The target was the helicase ATP-binding domain of the human ATP-dependent DNA/RNA helicase DHX36.

Target sequence: VNLIDNHQVTVISGETGCGKTTQVTQFILDNYIERGKGSACRIVCTQPRRISAISVAERVAAERAESCGSGNSTGYQIRLQSRLPRKQGSILYCTTGIILQWLQSDPYLSSVSHIVLDEIHERNLQSDVLMTVVKDLLNFRSDLKVILMSATLNAEKFSEYFGNCPMIHIP

Starting minibinder sequence: SRRERKARRYERELPIALRDFRDYKRAVEALRRAKAAGSGDVDELQRAVQRARARLLQAMFNLEDVANQ

All structures and binding outcomes here came from computed models of the complex and their scoring, not from measurement.

The first step changed glutamine 50 to methionine in the binder's second helix, where the glutamine had formed a hydrogen bond with target Tyr108. The design ranked better and became the incumbent. Met50 lay against Tyr108, while binder Arg53 gained a hydrogen bond to the backbone of target Pro107 and packing against Pro107 and Val133. A flexible, nonpolar side chain probably suited the aromatic ring better than an amide did, though the new Arg53 contacts may also have contributed.

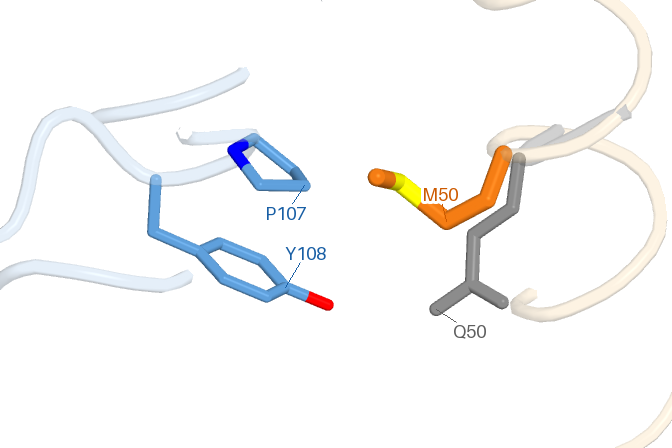
Binder glutamine 50 (gray) to methionine (orange), with target Pro107 and Tyr108 in blue. These views use one predicted model apiece and draw its polar contacts as dashes; the text goes by what most predictions agree on, which may be fewer bonds.

The next step combined glycine 40 to proline, in a loop with no lasting target contact, with glutamate 64 to aspartate, in the second helix. The glutamate had been hydrogen-bonded to target Gln126. Predicted binding was slightly stronger, and both replacements were kept. Asp64 preserved that bond and added a salt bridge to target Arg79, while the backbone of binder Leu57 lost a hydrogen bond to target Gln104. The new charge pair may have helped, or proline may have stiffened the loop, but their effects could not be separated.

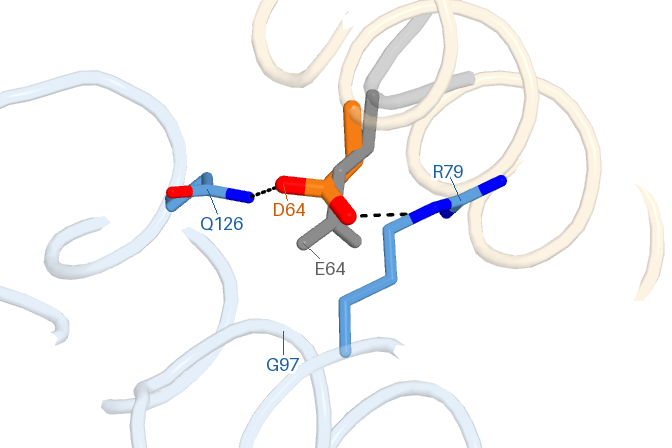
Binder glutamate 64 to aspartate, with target Arg79, Gly97 and Gln126.

Phenylalanine 61 to serine and asparagine 68 to histidine followed, both in the second helix. The phenylalanine had only grazed target Arg79 and Gln104, and the asparagine had rested against Arg79. By the score this pair was slightly superior, so it was carried forward. Ser61 brushed Gln104, and His68 stayed against Arg79. Packing was lost between binder Arg53 and target Pro107, and between binder Asp65 and target Arg79. These contacts did not explain the small gain.

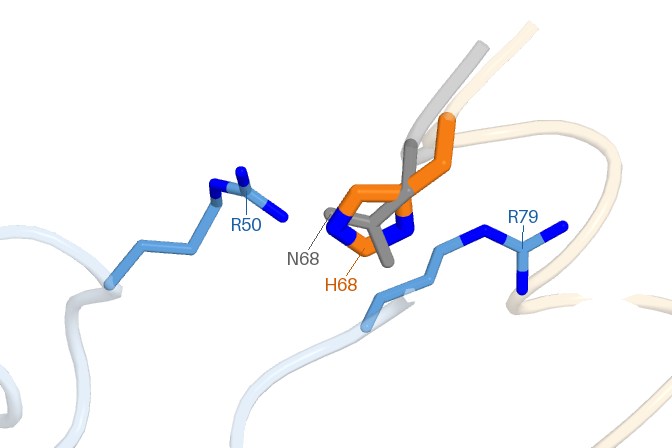
Binder asparagine 68 to histidine, with target Arg50 and Arg79.

Earlier in the same helix, glutamine 46 to tyrosine replaced a residue that leaned on target Phe140. Predicted affinity was about the same, and the incumbent stayed. Tyr46 still met Phe140 and added a hydrogen bond to target Tyr108, and binder Arg53 again packed against target Pro107. Additional contacts thus did not guarantee a better rank, perhaps because a hydrogen bond to the target can merely replace one to water.

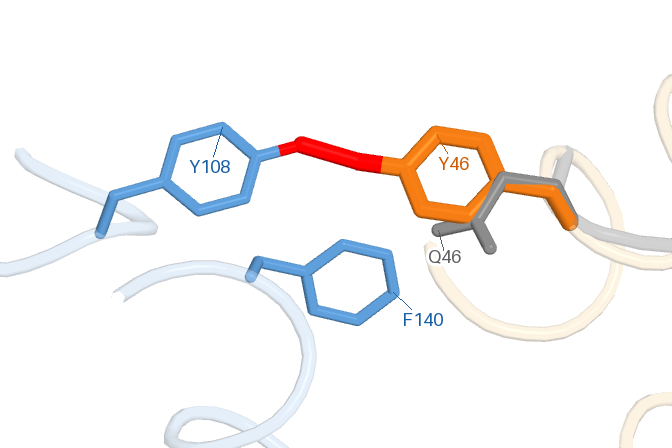
Binder glutamine 46 to tyrosine, with target Tyr108 and Phe140.

Glutamine 58 to leucine was then paired with aspartate 64 to leucine. From the second helix, Gln58 had hydrogen-bonded to target Gln104, while Asp64 had bridged to target Arg79 and bonded to Gln126. The ranking hardly moved, and neither replacement was kept. Leu58 made only slight contact with Gln104, and Leu64 lay against Gln126. Binder His68 exchanged its packing on Arg79 for a hydrogen bond, and the backbone of binder Gln69 bonded to target Thr95. Hydrogen bonds from binder Tyr24 to target Asp136 and from binder Arg53 to target Pro107 disappeared. Either the gains offset the losses or these polar contacts mattered little.

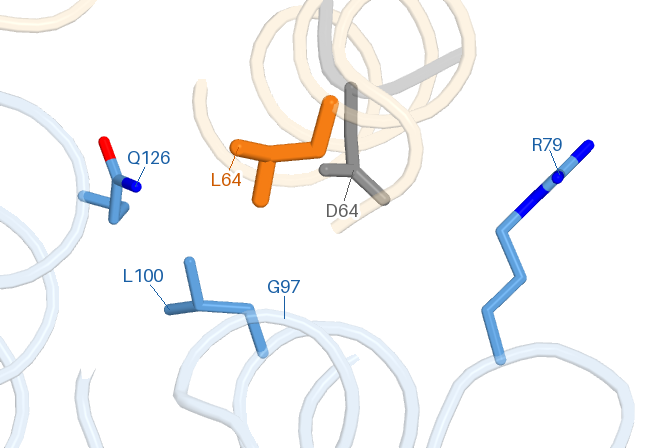
Binder aspartate 64 to leucine, with target Arg79, Gly97, Leu100 and Gln126.

Near the end of the second helix, histidine 68 to tryptophan enlarged a ring that sat against target Arg79. By the model, the variant was about as likely to bind as the incumbent, so histidine remained. Trp68 spread across target Arg50, Arg79 and Leu80. Aromatic rings can stack well on arginine, but broader coverage apparently offered little at this end of the interface.

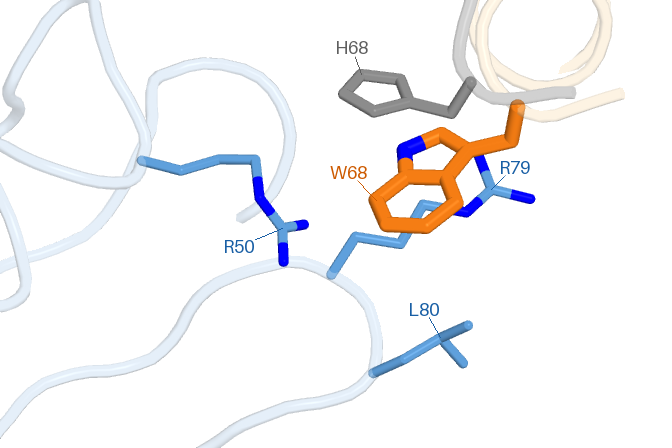
Binder histidine 68 to tryptophan, with target Arg50, Arg79 and Leu80.

In the first helix, proline 15 to serine altered a position with no persistent target contact. The design ranked slightly better and took over as incumbent. Ser15 did not engage the target either, and binder Asp64 lost its hydrogen bond to target Gln126, so the contacts offered no explanation. Proline lacks the backbone amide hydrogen used in helical bonding, and its removal may have favored a more regular helix.

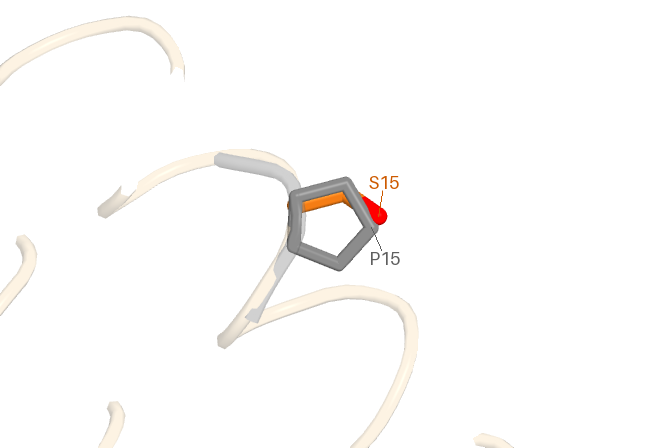
Binder proline 15 to serine, with no target residue near enough to be drawn.

Further along that helix came phenylalanine 21 to valine. The ring had nestled among target Leu125, Asp128, Val129 and Thr132. Predicted binding was far weaker, and the replacement was discarded. Val21 scarcely reached Leu125 and Val129. Packing gained by binder Lys25 on target Thr132, and regained by binder Met50 on target Tyr108, did not compensate. Valine was probably too small to cover this largely nonpolar stretch of target helix.

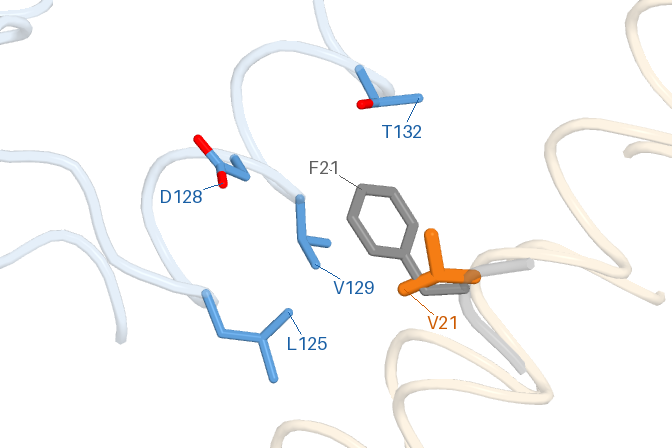
Binder phenylalanine 21 to valine, with target Leu125, Asp128, Val129 and Thr132.

Another step joined glutamate 44 to glutamine with glutamine 46 to glutamate, in the second helix. Glu44 had no regular partner on the target, whereas Gln46 had touched target Phe140. The result was roughly level with the incumbent, which was retained. Neither new residue held a target contact. Binder Met50 picked up packing on target Tyr108, and binder Arg53 lost its bond to the backbone of target Pro107. The contact with Phe140 appeared dispensable.

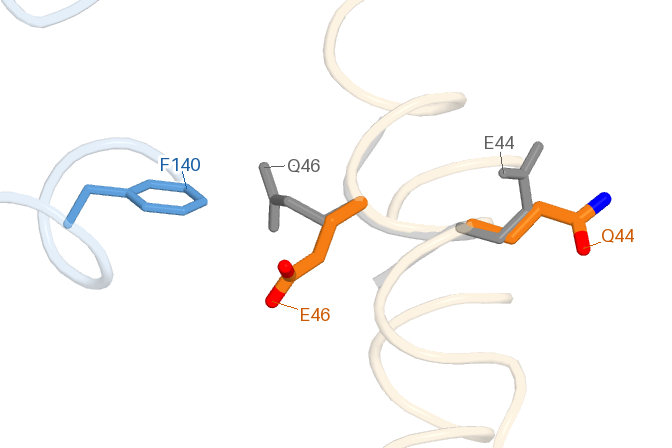
Binder glutamine 46 to glutamate and glutamate 44 to glutamine, with target Phe140.

Valine 28 to isoleucine lengthened a side chain in the first helix that rested on target Asp136. Predicted affinity was higher, making this the new incumbent. Ile28 met the same aspartate, while binder Tyr24 lost its hydrogen bond to it. No new partner accounted for the gain, but the extra carbon may have filled the space more snugly, and isoleucine generally suits a helix better than valine does.

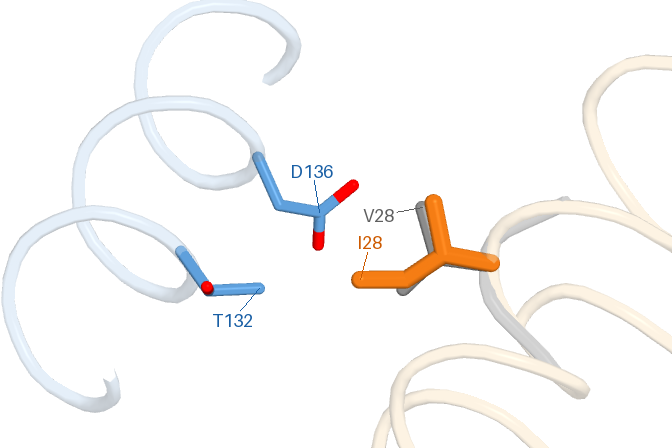
Binder valine 28 to isoleucine, with target Thr132 and Asp136.

Leucine 57 to valine and glutamine 58 to threonine were tried together in the second helix. The leucine had lain against target Leu100, Leu103 and Gln104, and the glutamine had hydrogen-bonded to Gln104. This design was inferior by the score and was dropped. Val57 retained Leu103 and Gln104 but no longer reached Leu100, and Thr58 only skimmed Gln104. Binder Met60 gained packing on Leu100, as did binder Arg53 on target Pro107. Shorter reach was a plausible cause, as was placing adjacent beta-branched residues in a helix, but neither replacement could be blamed alone.

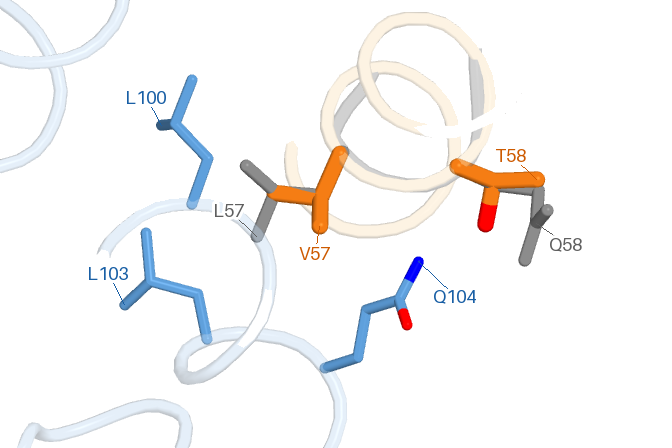
Binder leucine 57 to valine and glutamine 58 to threonine, with target Leu100, Leu103 and Gln104.

Glutamine 46 to glutamate then returned on its own, again replacing the binder side chain that lay against target Phe140. Predicted binding was essentially unchanged, and glutamine stayed. Glu46 had no stable target contact, and binder Gln58 lost its hydrogen bond to target Gln104. With glutamine, tyrosine and glutamate all ranking alike, position 46 seemed to contribute little.

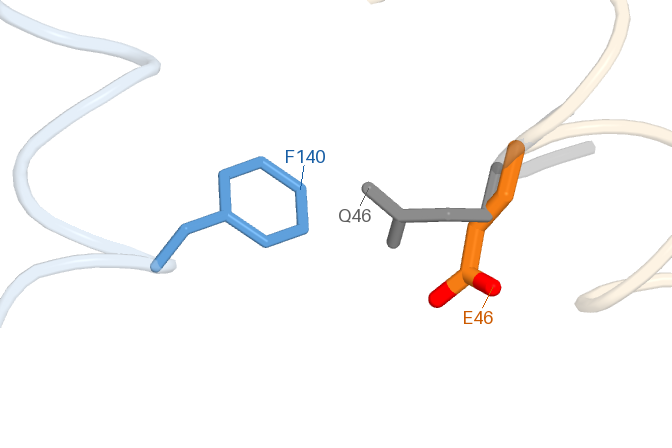
Binder glutamine 46 to glutamate, with target Phe140.

Arginine 53 to glutamine removed a positive charge from the second helix. The arginine had bonded to the backbone of target Pro107 and lain along target Val133. The variant ranked about the same and was not adopted. Gln53 made only glancing contact with those residues. This suggested that the arginine's contacts were not essential, and that the earlier gain from Met50 may have owed more to the methionine itself.

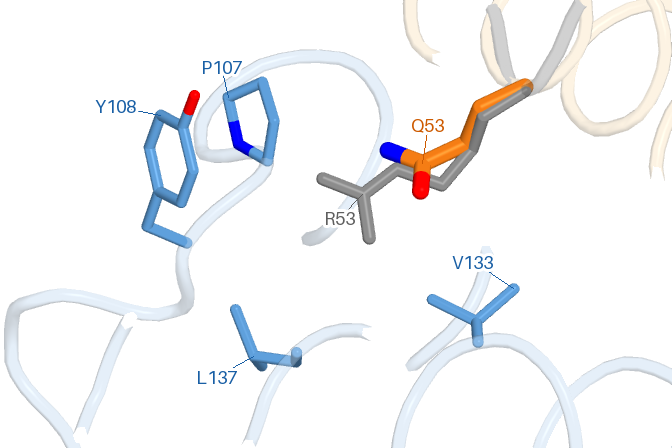
Binder arginine 53 to glutamine, with target Pro107, Tyr108, Val133 and Leu137.

A broader step brought arginine 2 to phenylalanine, glutamate 11 to alanine and leucine 18 to glutamate in the first helix, with alanine 48 to asparagine in the second. Of the old residues, only Leu18 had a consistent contact, against target Leu125. By the model, the design was slightly more likely to bind, and all the replacements were kept. Glu18 only grazed Leu125, the other new residues held no target contact, and binder Arg53 regained packing on target Pro107. The contacts gave no clear reason for the gain, and no single replacement could be credited.

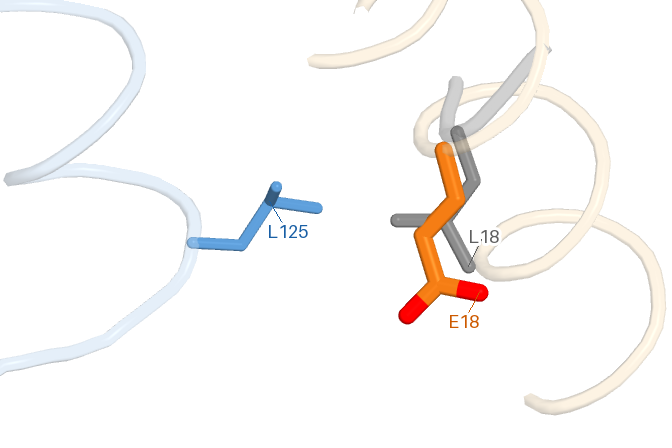
Binder leucine 18 to glutamate, with target Leu125.

That incumbent was the best design overall: SFRERKARRYARELSIAERDFRDYKRAIEALRRAKAAGSPDVDELQRNVMRARARLLQAMSNLDDVAHQ

It ranked far better than the starting design, and its interface was predicted with confidence. It carried the new residues Phe2, Ala11, Ser15, Glu18, Ile28, Pro40, Asn48, Met50, Ser61, Asp64 and His68.

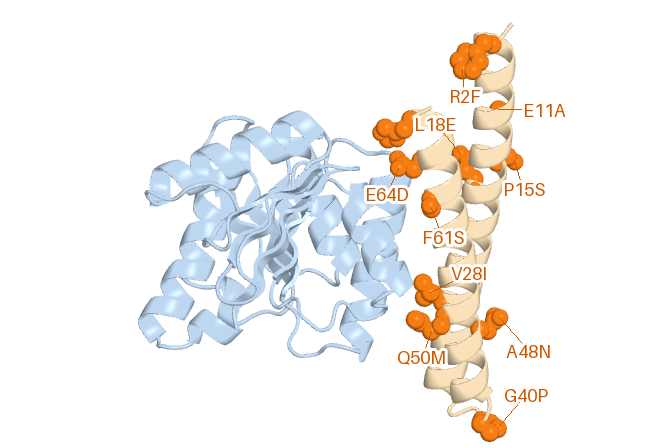
The whole final complex, with the target pale blue, the binder pale orange and side chains that differ from the start as orange spheres.

The predictions favored a binder that covered the target's helical surface with sizeable nonpolar side chains. The clearest case was binder position 21, where phenylalanine spanned target Leu125, Asp128, Val129 and Thr132. Isoleucine at 28 against target Asp136 and methionine at 50 against target Tyr108 each improved the ranking on its own. Leucine at 57, on target Leu100, Leu103 and Gln104, also seemed preferred, although it was replaced only alongside its neighbor. Binder Tyr24, Leu56 and Met60 completed the packing around target Val129 and Val133 but were never varied.

Around that core, the predictions were more tolerant. Binder Asp64 and Asp65 paired with target Arg79, though a need for those acids was not established, and positions 46, 53 and 68 accepted quite different side chains. The changes to avoid, by the model, were shrinking Phe21 and placing short, beta-branched residues at 57 and 58 together. Adding larger rings at 46 or 68 brought no predicted benefit.